Substitutions in an antibody Fv modelled against a bacterial tautomerase domain

The surface covered by this antibody Fv consisted mostly of loops, in which arginines lay among acidic and small polar residues. It belonged to a bacterial 4-oxalocrotonate tautomerase domain-containing protein. Nothing was measured in a laboratory: every structure was computed, and every effect on binding was a prediction.

Target sequence: MPILNVELVGRPSGTSGSLARRIADAAAKVLGSPPGRVWVRLRFLPRSKYAECGGNLPREVRPVFVNLLKARLTPQKTIKKEAAAMAKAIAKACGRSADNVHIFYEPPAAGRAAFGGLLMEK

Starting Fv: VH: QVQLQQPGAELVKPGASVKLSCKASGYLDIESDVNWVKQRPGQGLEWIGNIDLEEGKIHYNEKFKNKATLTVDTSSSTAYMQLSSLTSDDSAVYYCANQKETIFYWGQGTLVTVSA VL: DIVMTQAAPSVPVTPGESVSISCRSSKSLVLAGGKNSLYWFLQRPGQSPQLLIYRASRRFSGVPDRFSGSGSGTAFTLRISRVEAEDVGVYYCLQGLQNPYTFGAGTKLELK

Modelled complex:
Amino acid sequence: MPILNVELVGRPSGTSGSLARRIADAAAKVLGSPPGRVWVRLRFLPRSKYAECGGNLPREVRPVFVNLLKARLTPQKTIKKEAAAMAKAIAKACGRSADNVHIFYEPPAAGRAAFGGLLMEK
Amino acid sequence: QVQLQQPGAELVKPGASVKLSCKASGYLDIESDVNWVKQRPGQGLEWIGNIDLEEGKIHYNEKFKNKATLTVDTSSSTAYMQLSSLTSDDSAVYYCANQKETIFYWGQGTLVTVSA
Amino acid sequence: DIVMTQAAPSVPVTPGESVSISCRSSKSLVLAGGKNSLYWFLQRPGQSPQLLIYRASRRFSGVPDRFSGSGSGTAFTLRISRVEAEDVGVYYCLQGLQNPYTFGAGTKLELK
């Protein structure tokens, strides 16, 4: 039941539906999640709407921002390994460098997320 | 990996124009740029400009702004550079290079010789 | 424009030796996140340039591990261990931080 909010800076080629599914499958493999349990929301941000301080945006900078919501957070050591594997997997799915994949772990969803009106307590 | 095909040579007269082609072996990735680079005989490499295929934006080195015109035909996966008002200073090898993030793939170059 | 300086126009080397090629930039090439927008290309005689190193230290696919890049900010080094005859050519650094992209003047690697 991990949920990924994924935002790519720049326009992708082809259909966005294919990309979202590839990201979901790649993330599921890293997270060890069964089919249907990893959800991906995909957004695109034009490069003209993205900036870094200092005024220059080199062409090699093509960020993929990921907000990852999990029911519970695992120990820090496990998150370290997971984040590295997730960045590689998502980068491959997006056709971008892993150095461009930035993952933000959200506070745990248990007790704070409801699905179809049912609160996930644990 | 993309392969870029460029004609080997172009012989042109001073004052004329020439349009150089750079054809991709498949489709040019929309998330990539096509760069153009000049190399005079026995000299180093000089960036002319690029086309951002994603946004269609063209960037020129100011030195070449009035010399080179970059275009792309996406239906044929071919980038073009037109050089105008040719002089002997324009005699050089011209490379195209397809760039996706940090990865560059180069064409073999076109030798342009400007001779009366 | 960012000026890229390769102080040595040529470097003679005996096969099997190690060599270093230097490149300096007039401006820091550090990107957000600490990476450097610095590339190394090899142009063998009669050939087009080919990518060796990106982000100052990352080898492109298929590049032998005897090639390594290092440095940060304004000073960069390409190291070639156990030089082979196929390594002969001109080595260029390139900054990709800002337009216009600029190359160093090149360093020619020559076998003695």

Residues were numbered sequentially along each chain, without an antibody numbering scheme. Fv residues are marked heavy-chain or light-chain, and all others belong to the target. Each variant was compared with the parent sequence, the best design up to that point.

The first variant combined light-chain A32S and L97W. The alanine, in CDR-L1, had no steady contact, and the leucine, in CDR-L3, only grazed target N56 and P58. With both applied, predicted binding was greatly enhanced, and the variant became the parent sequence. The serine hydrogen-bonded to E52, while the tryptophan lay against N56 and bonded to it through its backbone. Heavy-chain D29 also gained a hydrogen bond to S13. A new hydroxyl and a broad ring probably engaged surface that had gone little used, although their shares could not be separated.

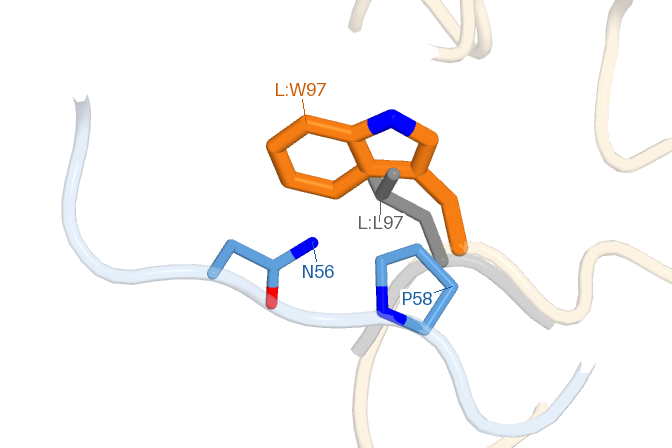
Light-chain L97W beside target N56 and P58, with the old side chain gray, the new one orange and target residues blue. Only one of the repeated predictions is pictured each time, with dashes for its possible hydrogen bonds; the text counts only contacts that most of the models share.

Heavy-chain D29A, in CDR-H1, was paired with light-chain R58S, in CDR-L2. The aspartate had hydrogen-bonded to target S13, and the arginine had formed a salt bridge with target D99. Here the substitutions lowered predicted binding, and the parent sequence was kept. Neither small replacement held a steady contact. Light-chain K35 picked up a salt bridge to target D99, but apparently this did not make up for the losses.

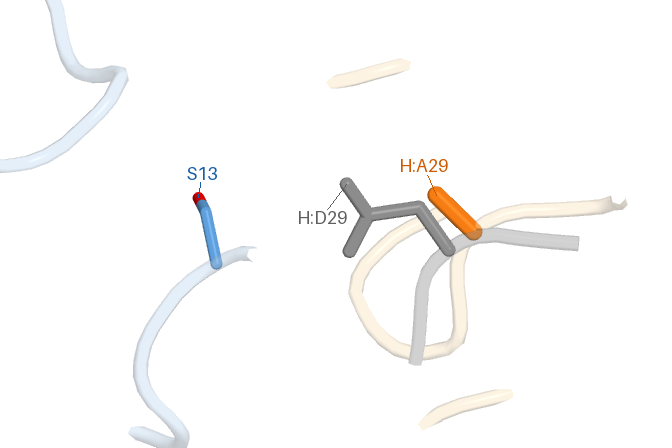
Heavy-chain D29A beside target S13.

Light-chain S37T, Y39R and Y101K came next. The serine and the first tyrosine had hydrogen-bonded to target E60, and the second tyrosine had brushed R59. If tested, this variant was expected to fall behind the parent sequence. The threonine rested on P58 and E60 without a hydrogen bond, the arginine formed a salt bridge with E60, and the lysine found no steady partner. E60 may have been better served by well-placed hydroxyls than by an added opposite charge.

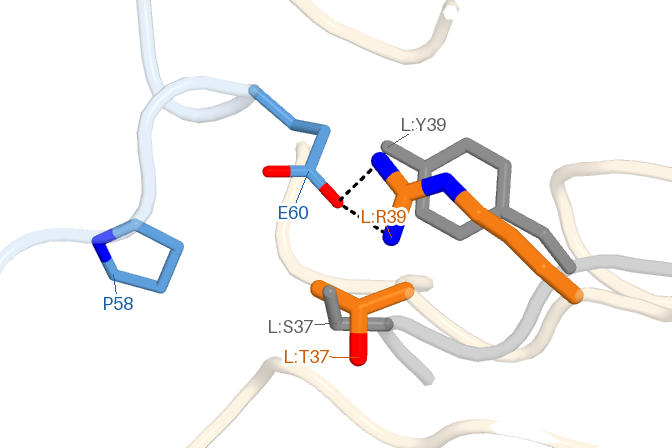
Light-chain S37T and Y39R with target P58 and E60.

Heavy-chain D29H was combined with light-chain K35L, replacing the aspartate bonded to target S13 and a CDR-L1 lysine lying against target D99. With these applied, binding was presumably reduced, and the pair was set aside. The histidine touched S13 without bonding, and the leucine kept the lysine's contact. Light-chain W97 also lost its hold on N56, so the cost may have come from either side of the interface.

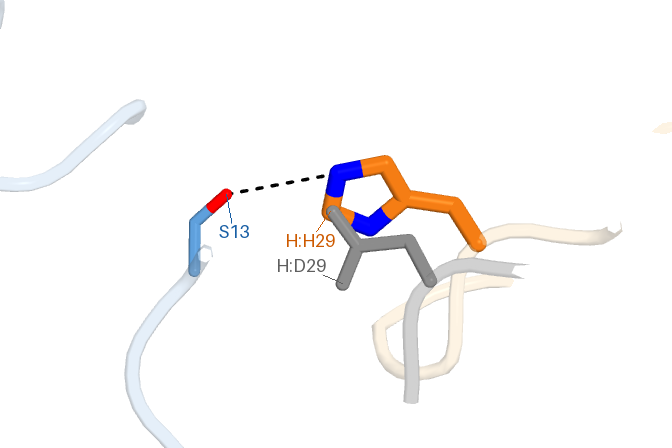
Heavy-chain D29H next to target S13.

Another variant carried heavy-chain T102D with light-chain Y39E and R55S. The CDR-H3 threonine had rested on target E60, and the tyrosine had hydrogen-bonded to it. The CDR-L2 arginine had bridged the charges of target E60 and D99 and bonded to S97. Here computed binding fell sharply, and the parent sequence stood. No reliable complex could be modelled. Placing two carboxylates beside E60 while removing its positive partner probably created repulsion.

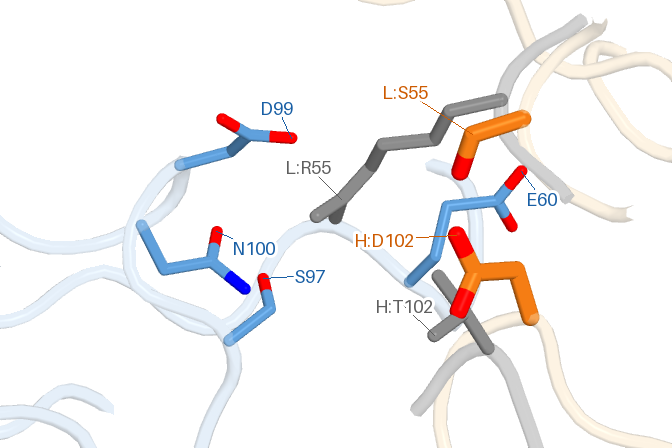
Light-chain R55S and heavy-chain T102D among target E60, S97, D99 and N100.

Light-chain L31M, S37N and W97S altered the leucine lying on target P58 and E60, the serine bonded to E60, and the tryptophan at N56. In a test, this variant was predicted to land far behind the parent sequence. Its position on the target was uncertain, so new contacts could not be assigned. All three residues had fitted against one loop, and changing their shapes together plausibly spoiled that fit.

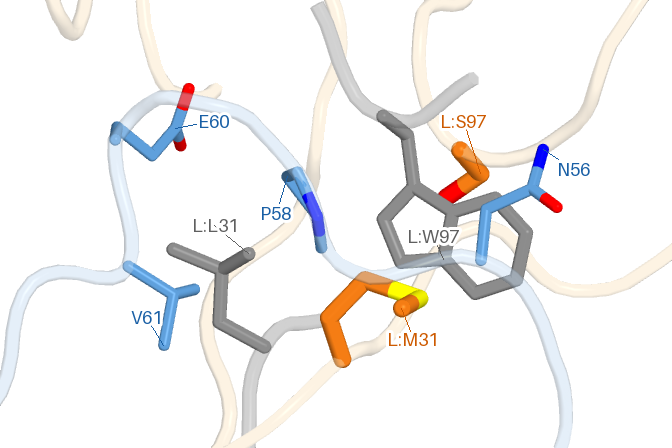
Light-chain L31M and W97S with target N56, P58, E60 and V61.

Heavy-chain D29H and F104Y were joined by light-chain W97L. The aspartate had bonded to target S13, the CDR-H3 phenylalanine had no steady contact, and the tryptophan had covered N56. With all three applied, predicted binding was greatly reduced, and none was retained. The model settled on no trustworthy arrangement. The histidine had already appeared in a variant that still docked, which cast suspicion on the lost tryptophan or the added tyrosine hydroxyl.

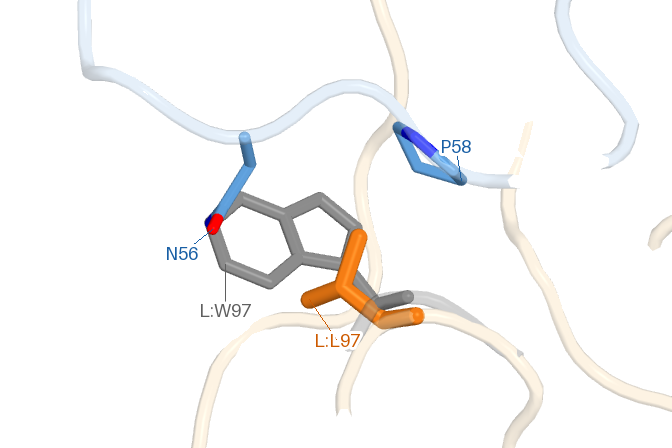
Light-chain W97L beside target N56 and P58.

Heavy-chain E101N was paired with light-chain Q98N. The CDR-H3 glutamate had lain against target E60, R96 and S97 and hydrogen-bonded to S97 and N100, whereas the glutamine had only skimmed N56. Here the pair lowered modelled binding steeply and was dropped. No dependable binding geometry emerged. The glutamate seemed the likelier loss, since asparagine is shorter, uncharged and a weaker hydrogen-bond acceptor.

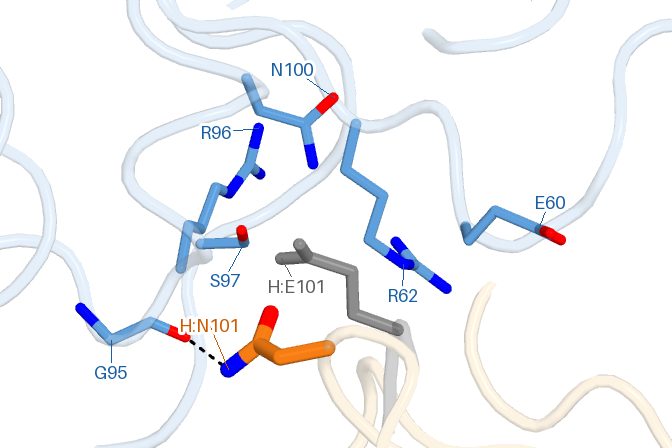
Heavy-chain E101N among target E60, R62, G95, R96, S97 and N100.

Light-chain S32A, K35F and W97L replaced the residues contacting target E52, D99 and N56, respectively. If tested, the variant was expected to trail the parent sequence by a wide margin. It could not be placed reliably. It amounted to the starting design with a phenylalanine added, so giving up the earlier gain probably explained much of the drop, and a bulky ring beside target D99 may have deepened it.

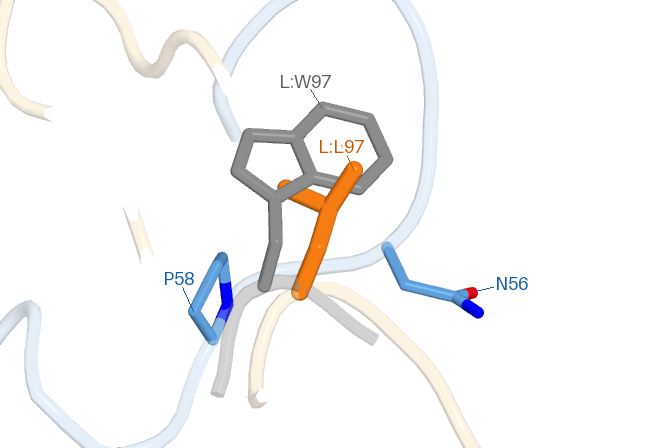
Light-chain W97L with target N56 and P58.

Heavy-chain D52Y, in CDR-H2, accompanied light-chain G96K, in CDR-L3. The aspartate had formed a salt bridge with target R59, and the glycine had lightly touched P58. With these applied, binding was presumably weakened, leaving the parent sequence in place. The tyrosine lay against R59 without pairing its charge, and the lysine only grazed P58 and E60. Heavy-chain E54 lost its bonds to R11 and R62, suggesting that the larger ring disturbed its own loop.

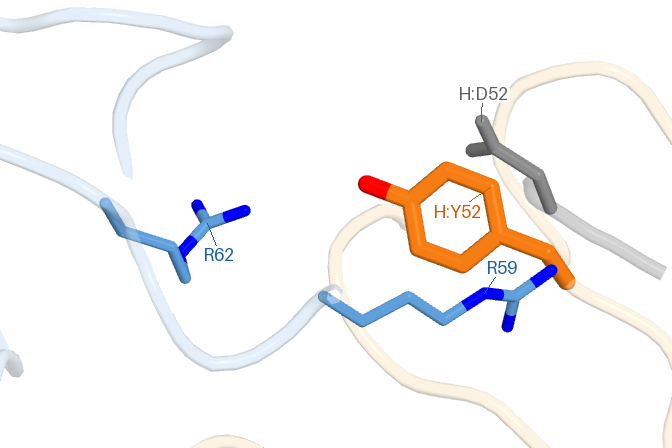
Heavy-chain D52Y near target R59 and R62.

Light-chain R55P, G96V and W97K changed the arginine linking target E60, S97 and D99, the glycine near P58, and the tryptophan on N56. Here predicted binding dropped heavily, and the variant was discarded. No credible complex was obtained. Proline could supply none of the arginine's polar bonds and lysine lacked the tryptophan's flat face, so either might have been responsible.

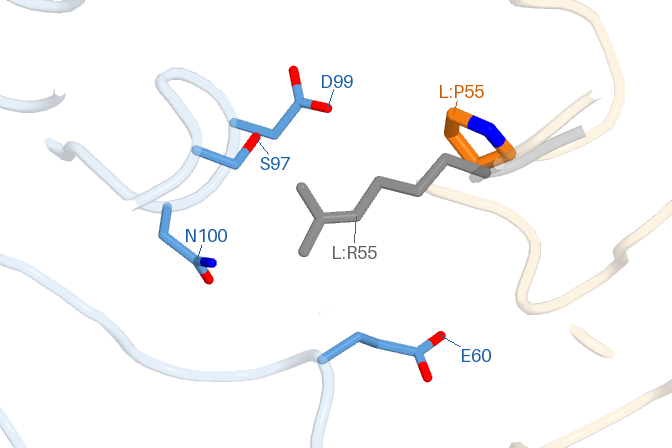
Light-chain R55P with target E60, S97, D99 and N100.

Light-chain K35L was then combined with light-chain N99D. The lysine had rested on target D99, and the CDR-L3 asparagine had no steady contact. If tested, this variant was expected to come out ahead, and it became the parent sequence. The leucine preserved the lysine's contact, and the new aspartate formed a salt bridge with R59. Heavy-chain H59 gained a hydrogen bond to that arginine, while heavy-chain D52 lost its bridge. The rearrangement around R59 was the likelier source of improvement, though neither substitution was examined alone.

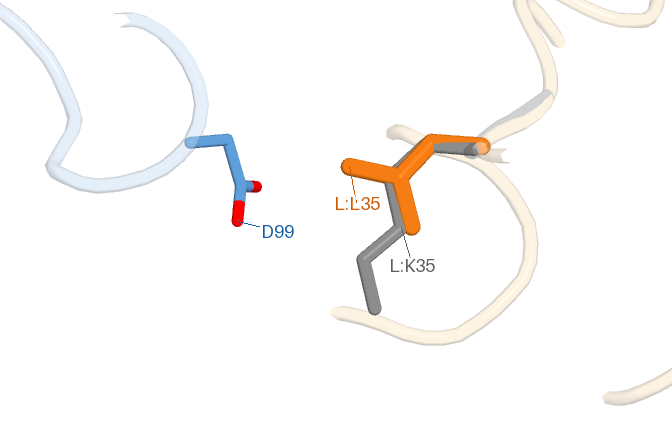
Light-chain K35L against target D99.

Heavy-chain E31L was made alongside light-chain L35Y and R58H. The CDR-H1 glutamate had touched target R11 and P12, bonded to the S13 backbone and formed salt bridges with R62 and R96. The leucine had lain against target D99, and the arginine had paired with its charge. With these applied, modelled binding was severely reduced, and the parent sequence was kept. The docking was too uncertain to read. Removing charge pairs in two regions while adding a bulky ring may have been too much at once.

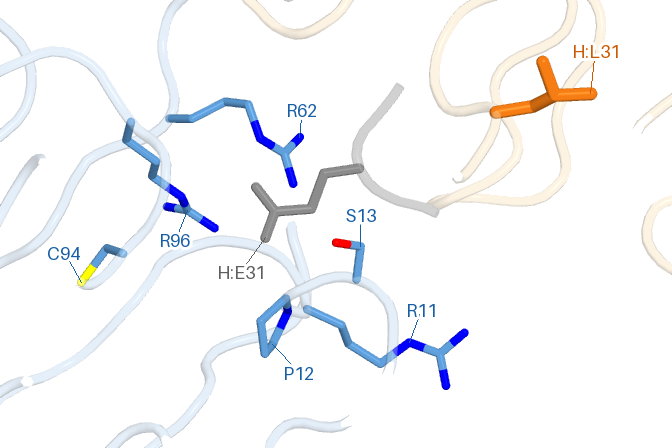
Heavy-chain E31L, laid onto the parent's pose, with target R11, P12, S13, R62, C94 and R96.

Heavy-chain D29A was next paired with light-chain D99N, replacing the aspartates that bonded to target S13 and R59. Here the substitutions lowered predicted binding and were not carried forward. Neither new residue made a steady contact. Heavy-chain D52 recovered its bridge to R59, but heavy-chain E31 slipped away from R11, P12 and R62. The result suggested that at least one of the two aspartates was useful.

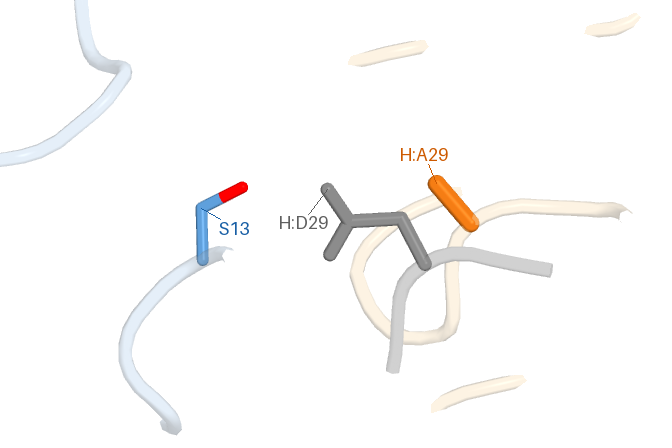
Heavy-chain D29A near target S13.

Heavy-chain E31V and K100L were combined with light-chain G33N. The glutamate had lain along target R11 to S13 and paired with R62 and R96, the CDR-H3 lysine had brushed S13 and G95, and the CDR-L1 glycine had no steady contact. In a test, this variant was predicted to beat the parent sequence, which it replaced. The valine sat against R11 and S13, the leucine made no steady contact, and the asparagine bonded to the backbone of target D99. Heavy-chain N50 and light-chain Y101 gained hydrogen bonds to R59. The glutamate's salt bridges were apparently dispensable in this setting, so their loss alone probably did not explain the earlier leucine variant.

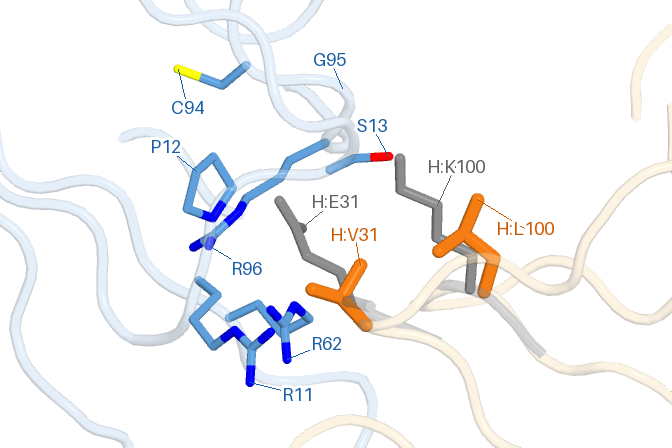
Heavy-chain E31V and K100L with target R11, P12, S13, R62, C94, G95 and R96.

Heavy-chain D29Q, I30L and D33Y all lay in CDR-H1, where the original residues had bonded to target S13, rested on R11 and formed a salt bridge with R59, respectively. With these applied, binding was presumably reduced, and the parent sequence remained. The glutamine and leucine held no steady contacts. The tyrosine lay against R59, which lost its contact with heavy-chain N50. As at heavy-chain position 52, a ring seemed a poor exchange for a carboxylate beside this arginine.

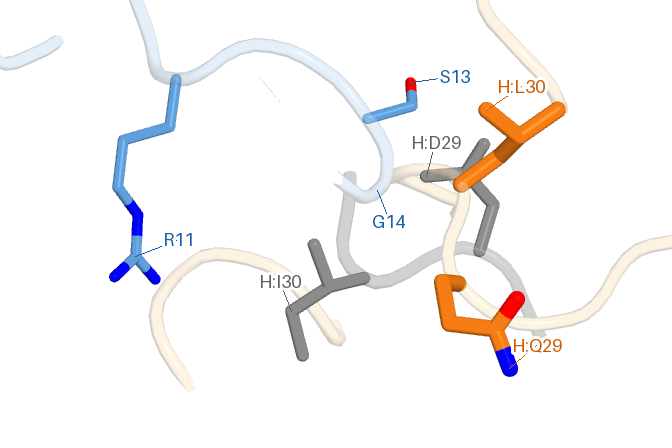
Heavy-chain D29Q and I30L beside target R11, S13 and G14.

Light-chain Y39F and R55K changed the tyrosine hydrogen-bonded to target E60 and the arginine linking E60, S97 and D99. Here computed binding fell sharply, and the pair was rejected. The phenylalanine touched E60 but had no hydroxyl to offer. The lysine kept bonds to target S97 and D99 but none to E60, perhaps because its amine could not span as many partners as a guanidinium group. Two conservative substitutions had thus stripped E60 of polar partners, the likely reason for so large an effect.

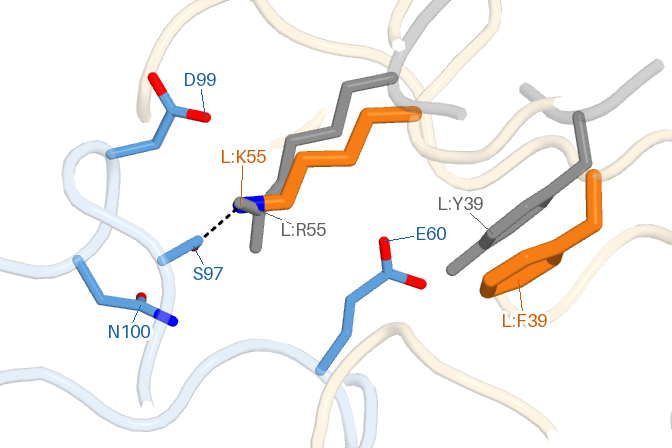
Light-chain R55K and Y39F with target E60, S97, D99 and N100.

The best design overall carried heavy-chain E31V and K100L with light-chain A32S, G33N, K35L, L97W and N99D. It was predicted to bind far better than the starting Fv, and its interface was modelled with confidence.

Final Fv: VH: QVQLQQPGAELVKPGASVKLSCKASGYLDIVSDVNWVKQRPGQGLEWIGNIDLEEGKIHYNEKFKNKATLTVDTSSSTAYMQLSSLTSDDSAVYYCANQLETIFYWGQGTLVTVSA VL: DIVMTQAAPSVPVTPGESVSISCRSSKSLVLSNGLNSLYWFLQRPGQSPQLLIYRASRRFSGVPDRFSGSGSGTAFTLRISRVEAEDVGVYYCLQGWQDPYTFGAGTKLELK

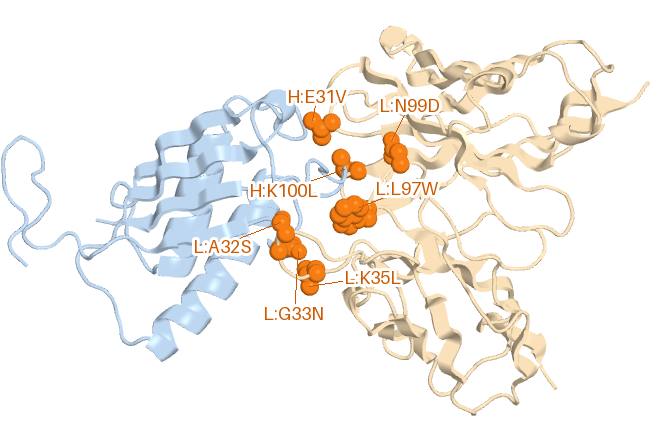
The whole final complex, with the target pale blue, the Fv pale orange and side chains differing from the start as orange spheres.

The predictions favored a binder built around the neighboring opposite charges of target R59 and E60, although every substitution was judged in combination with others. E60 was best met by hydroxyls at light-chain 37 and 39 and an arginine at light-chain 55, which also reached target S97 and D99. R59 suited aspartates at heavy-chain 33 and light-chain 99, supported by hydrogen bonds from heavy-chain N50 and H59 and light-chain Y101.

Around this center, the models favored glutamate at heavy-chain 101 for target S97 and N100, tryptophan at light-chain 97 for N56 and P58, and serine at light-chain 32 for E52. Target D99 was met by arginine, leucine and asparagine at light-chain 58, 35 and 33. The R11 to S13 loop suited aspartate at heavy-chain 29 and branched nonpolar side chains at 30 and 31, with heavy-chain E54 linking R11 and R62. The predictions disfavored variants that put acids beside E60 or removed its hydrogen bonds, exchanged aspartates near R59 for rings, placed aromatics at light-chain 35, or gave up the tryptophan.